The target was UPF0102 protein KJ859_02245, from the Patescibacteria group.

Target sequence: MPNSKEIGEIGEEIARRYLEEKGYKILTKNFFKTANGLKIGEIDIVAQKQGVIIFFEVKTLSNGTRFAPESKINFQKQGKISKIAQIWLDENSVPQESLWQIDALAIVLDFCSRKARISHFQNI

Starting minibinder: DEDGRNYLRLVDFFKDFIADYRREKEKEGISEEDLFLAELFEEYGDELSMDEQIAIFLHLLRKAQ

A model of the two together, with the target as the first chain:
């Protein structure tokens, strides 16, 4: 039985392949900021498609924990992820007028049926 | 986005990863252990337990990083 870290590793790789198959170019993985040695915010994937920069939050759940249905996936508050995204944009010298958005990927691993379900929520 | 119709079989995802791993390591060389694990998965992946599939995947994923 994979632990929560391992579940996240599987989900992140599934997310990466999903995005590449959909034509996204991956720019950054696991962008984060810390304060006093603790992560205060993160963006799981920064990607680009058709000139638009997309900041992805990826959440992975497994039914191996029994009580983690898809409806219990909690994403970061919009204001928080937007502030972290702005830091990435500034650090990468992205022009102010450039188009960008925040998307979410919810990945549910079902080890009994040996399947994964990917849900993509655009422009949240 | 296929509106919540993005299902995949985990074994197929793992096989695709392992095929890419072998292709990327072709020029660098692949250890005898890693080659054995990759070939085992390619030939008998559907017969492996879920725990065995995950263990092989994670082992090779960490080698690819």
């Amino acid at each position: 039985m994979p632990n929560s870290k391992e579940i996240g590793e599987i989900g992140e790789e599934i997310a990466r392949r999903y995005l590449e198959e959909k034509g996204y170019k991956i720019l950054t993985k696991n962008f984060f900021k810390t304060a006093n040695g603790l992560k205060i915010g993160e963006i799981d994937i920064v990607a680009q498609k058709q000139g638009v920069i997309i900041f992805f939050e990826v959440k992975t759940l497994s039914n191996g924990t029994r009580f983690a249905p898809e409806s219990k996936i909690n994403f970061q508050k919009q204001g928080k992820i937007s502030k972290i995204a702005q830091i990435w944009l500034d650090e990468n010298s992205v022009p102010q007028e450039s188009l960008w958005q925040i998307d979410a990927l919810a990945i549910v691993l079902d080890f009994c049926s040996r399947k994964a379900r990917i849900s993509h929520f655009q422009n949240i | 986005d296929e509106d919540g119709r993005n299902y995949l079989r985990l074994v197929d995802f793992f096989k695709d990863f392992i095929a890419d791993y072998r292709r990327e390591k072709e020029k660098e060389g692949i250890s005898e252990e890693d080659l054995f694990l990759a070939e085992l998965f390619e030939e008998y992946g559907d017969e492996l337990s879920m725990d065995e599939q995950i263990a092989i995947f994670l082992h090779l994923l960490r080698k690819a990083q």

All structures and binding effects described here were predicted by computation, and none was measured.

The first step was N6→R/R9→D, both in the binder's strand. N6 lay against target Y18 and I118 and shared a backbone hydrogen bond with I118, while R9 only grazed target R114 and K115. Basically, the pair pushed predicted binding upward, making this variant the reference, the best design so far. R6 kept the old contacts and added a salt bridge to target E21, despite the nearby positive K22, and D9 paired with target K115. Better charge matching probably helped, though neither edit was tried alone.

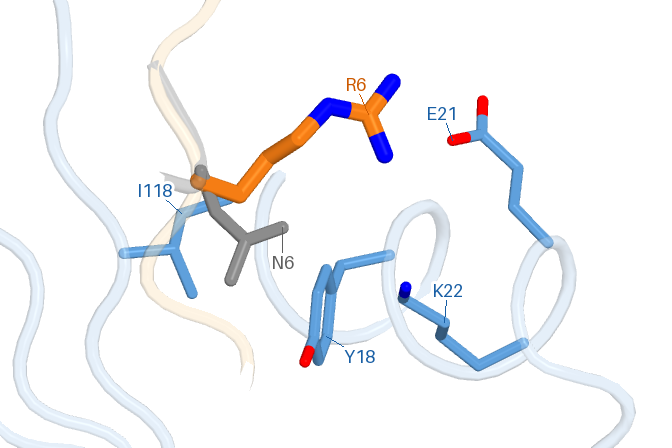
N6→R beside target Y18, E21, K22 and I118, with the old side chain gray, the new one orange and target residues blue. These views use one predicted model apiece and draw its polar contacts as dashes; the discussion ignores those that don't recur across predictions.

Next came R5→D/L8→I. Loop residue R5 formed a salt bridge with target E70 but also leaned on positive R117, and strand residue L8 touched target A116 and hydrogen-bonded to its backbone. Once the binder took on both edits, the result was a large improvement in predicted binding, and a new reference. D5, although close to negative E70, made a salt bridge with target R117 and a hydrogen bond with S119. I8 held on to target A116 and also reached I14. The gain could have come from the reversed charge, the added hydrophobic contact or both.

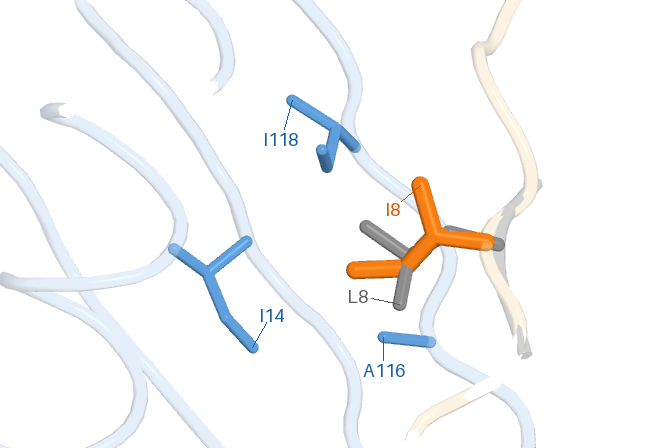
L8→I with target I14, A116 and I118.

The third step, F13→R/L61→F, involved the binder's first and third helices. F13 rested on target E13, I14 and R17, and L61 on target E9 and E13. For predicted binding, the combination was severely detrimental. The variant could not be placed reliably on the target, so its contacts were unknown. Arginine may have been a poor neighbour for target I14 and R17, or the bulkier F61 may not have fitted.

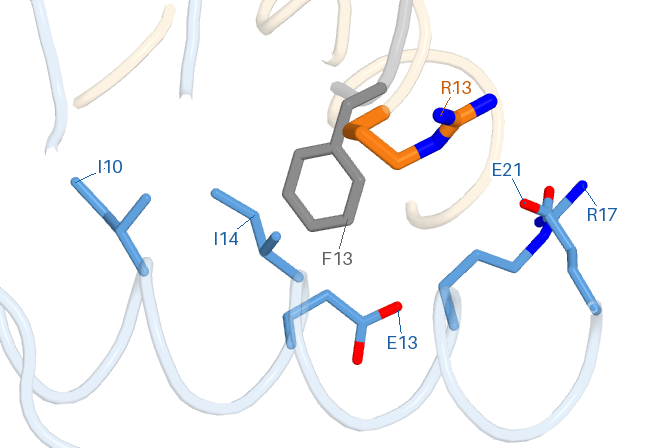
F13→R amid target I10, E13, I14, R17 and E21.

In D5→M/F13→Y, the binder's aspartate against target R117 and S119 was replaced along with its phenylalanine over target E13, I14 and R17. The pair was worth a look, because it greatly impaired computed binding. No dependable pose emerged. Methionine could not supply a salt bridge, and tyrosine's hydroxyl may have been costly to bury.

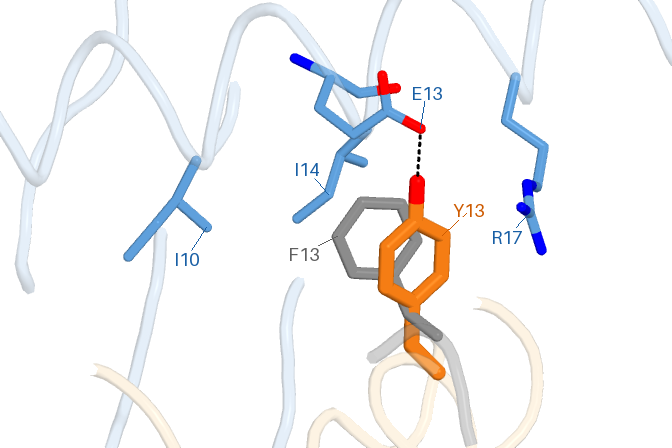
F13→Y near target I10, E13, I14 and R17.

Step five was the single strand edit I8→N, where isoleucine had touched target I14 and A116. Predicted binding by this variant trailed far behind that of the reference. The binder's placement became uncertain, but with only one edit, the loss traced to position 8. A polar amide probably suited this hydrophobic patch badly, and asparagine also favors strands less than isoleucine does.

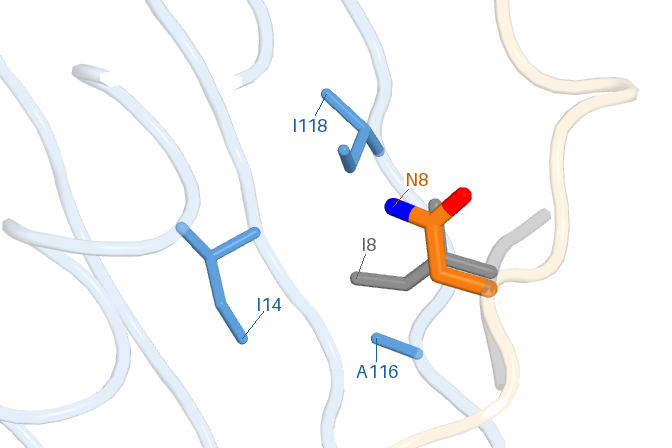
I8→N facing target I14, A116 and I118.

D5→K/R6→N followed. Binder D5 had engaged target R117 and S119, while R6 touched target Y18, I118 and E21. Basically, these edits pushed modelled binding downward. K5 merely brushed target I118 and S119, and N6 retained only the Y18 contact and the backbone bond to I118. Losing the salt bridges at both positions was a plausible cause.

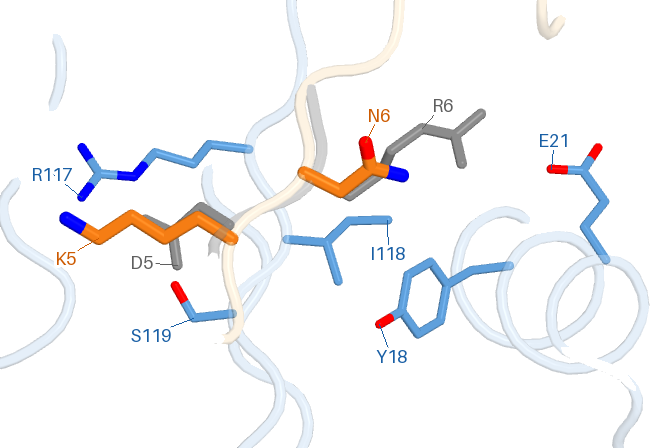
D5→K and R6→N with target Y18, E21, R117, I118 and S119.

The seventh step, R6→K/I8→A, altered the strand where R6 met target Y18, E21 and I118, and I8 met target I14 and A116. Had the binder adopted it, the expected result would have been a large loss of binding. Both backbone hydrogen bonds survived, but K6 no longer paired with target E21 or nestled against I118, and A8 lost the isoleucine's packing. Apparently backbone pairing needed side-chain support, and a positive charge alone did not reproduce arginine's contacts.

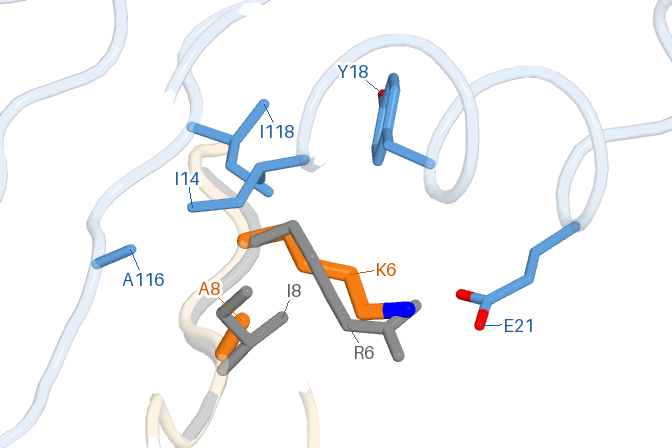
R6→K and I8→A alongside target I14, Y18, E21, A116 and I118.

R6→M/I8→M replaced the same two residues, the partners of target E21 and I14 respectively. For binding to the target, this was predicted to be detrimental. M6 stayed on target Y18 but lost the salt bridge, whereas M8 spread across target I14, R17, Y18 and I118. The milder loss than in step seven suggested that a large hydrophobic residue at position 8 was partly acceptable, although position 6 differed too.

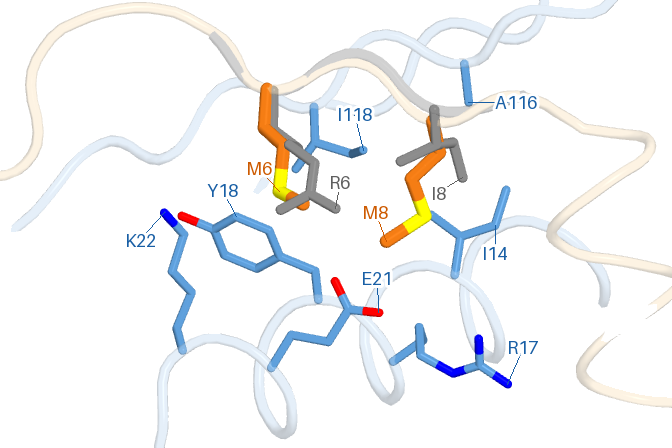
R6→M and I8→M among target I14, R17, Y18, E21, K22, A116 and I118.

Then came Y7→H/F17→P. Strand residue Y7 lay on target R117, and F17, in the first helix, on target E13. This step deserved attention because it sharply weakened predicted binding. There was no trustworthy complex to inspect. Proline lacks the backbone NH that a helix relies on, making it the likelier culprit, but histidine could have contributed.

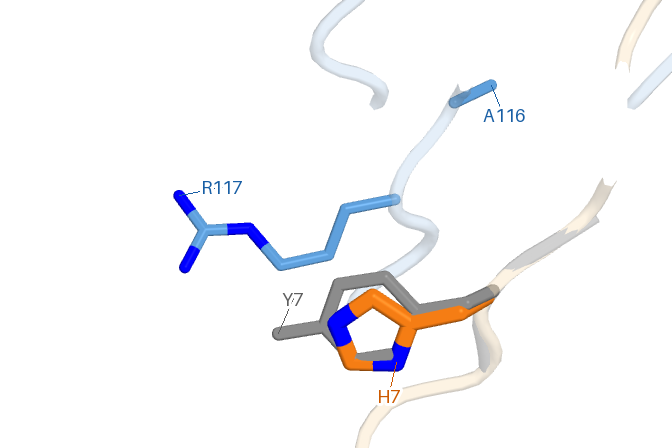
Y7→H next to target A116 and R117.

Step ten was I8→V/M50→Q. Binder I8 sat against target I14 and A116, and M50, in the third helix, against target F111 and R114. The variant's computed binding fell far short of the reference's. V8 kept only its backbone bond, while Q50 touched target F111 and hydrogen-bonded to its backbone but let go of R114. Valine may have been too short, glutamine too polar, or both.

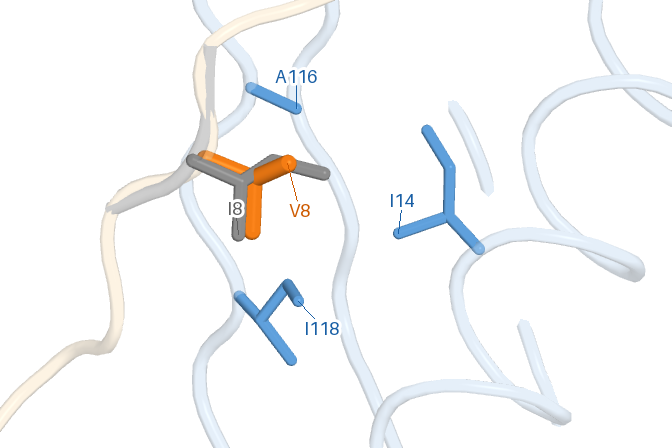
I8→V opposite target I14, A116 and I118.

Y7→E/F17→Q exchanged the binder's aromatic rings on target R117 and E13 for polar groups. Basically, it lowered predicted binding. E7 shifted to target K115, and Q17 only skimmed target E13, R16 and R17. Binder D5 and D20 also lost their salt bridges, although D16 gained one with target R17. The rings may have helped hold neighbouring contacts in place.

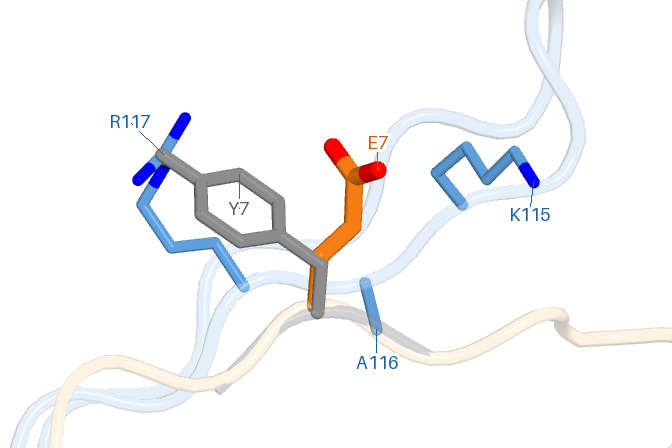
Y7→E by target K115, A116 and R117.

The twelfth step was D5→A/L10→R. D5 had bonded to target R117 and S119. L10, in the first helix, was tucked against target F111, R114, K115 and A116, with a backbone bond to R114. Taking on these edits would have meant a steep drop in predicted binding. No convincing pose was found. Alanine removed a charge pair, and arginine probably met repulsion from target R114 and K115.

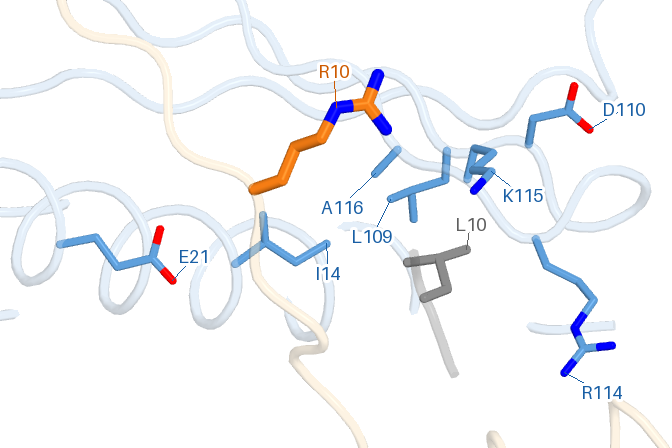
L10→R laid onto the earlier design's pose, with target I14, E21, L109, D110, R114, K115 and A116.

D51→V changed a third-helix residue that touched target M1 and hydrogen-bonded to its backbone. For predicted binding, the edit was beneficial, and the variant became the reference. V51 hardly reached target M1, and binder I54 lost contact with target I10, so the contacts did not explain the gain.

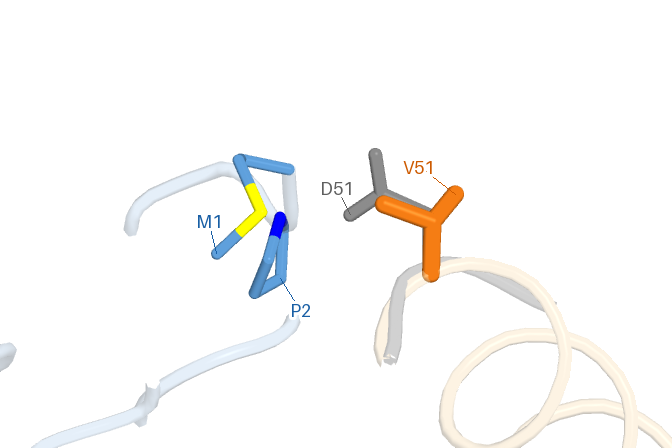
D51→V near target M1 and P2.

E24→R reversed a charge in the binder's first helix, at a position with no lasting target contact. It was worth noting because it left modelled binding about where it was, and it was not kept. R24 found no steady partner either. Target R17 traded its salt bridge from binder D20 to D16, perhaps an even exchange.

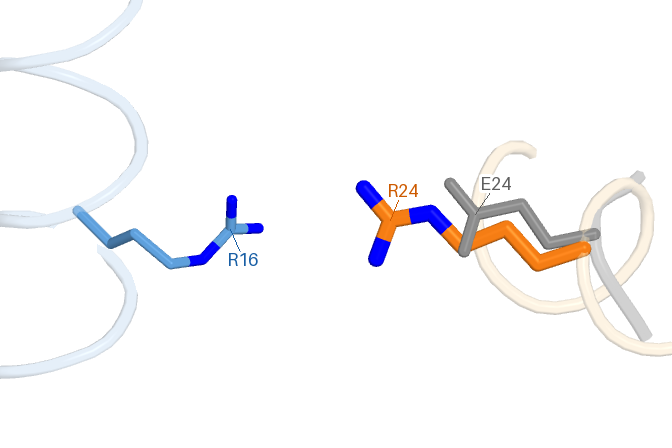
E24→R with target R16.

D16→E lengthened a first-helix side chain that only just reached target R17. Predicted binding by this variant resembled that of the reference, which stayed in place. E16 formed a salt bridge with target R17 but also approached negative E21, so attraction and repulsion may have cancelled.

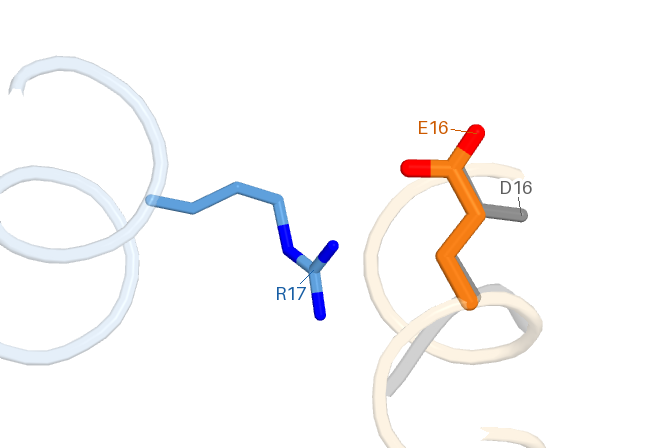
D16→E beside target R17.

S31→E/A38→L edited a binder loop and the second helix, where neither residue consistently touched the target. Basically, it moved predicted binding almost nowhere, and it was not carried forward. The new side chains made no stable target contact either, presumably being too far from the interface.

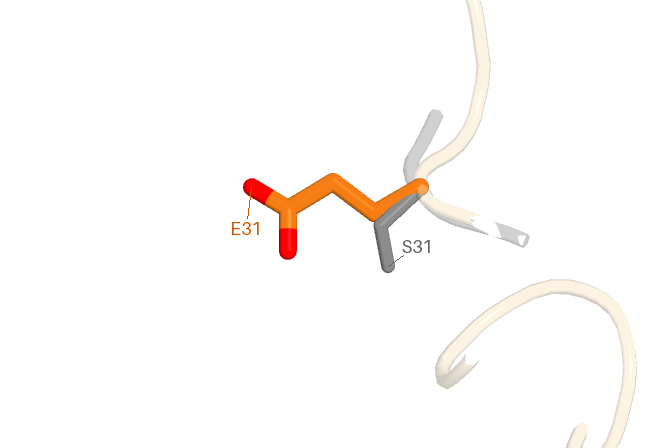
S31→E, with no target residue close enough to be drawn.

The best design overall was the one from step thirteen, carrying R5→D/N6→R/L8→I/R9→D/D51→V. It was predicted to bind far better than the starting design, with a confidently modelled interface.

Final sequence: DEDGDRYIDLVDFFKDFIADYRREKEKEGISEEDLFLAELFEEYGDELSMVEQIAIFLHLLRKAQ

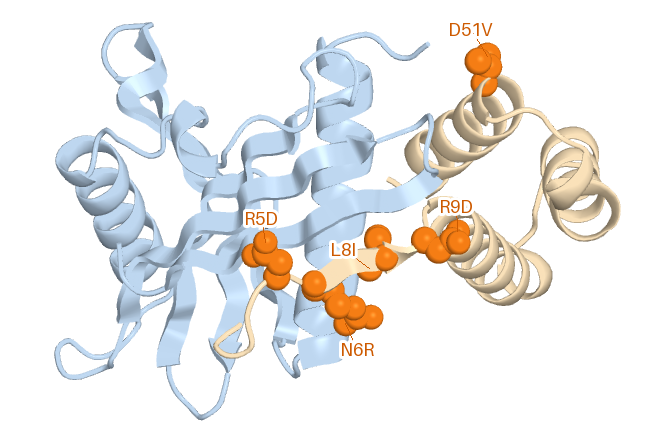
The whole final complex, with the target pale blue, the binder pale orange and side chains that differ from the start as orange spheres.

Overall, the predictions favored a binder whose positions 6, 8 and 10 paired backbone to backbone with target I118, A116 and R114. Around those bonds they preferred complementary charges: binder D5 for target R117, R6 for E21 and D9 for K115, though none was tested alone. Isoleucine did best at position 8, where every polar, smaller or more flexible replacement belonged to a weaker variant.

The favored design also kept hydrophobic or aromatic side chains at binder Y7, L10, F13, F17, M50 and L61, on evidence from paired edits, and valine beat aspartate at 51 for unclear reasons. Binder I54, F57 and L58 added packing, and D20 and R62 added salt bridges, but these were never varied. The predictions argued against losing the charge pairs at 5 and 6, putting arginine at 10 or 13, or placing proline in the first helix, and they showed no clear benefit from the edits away from the interface.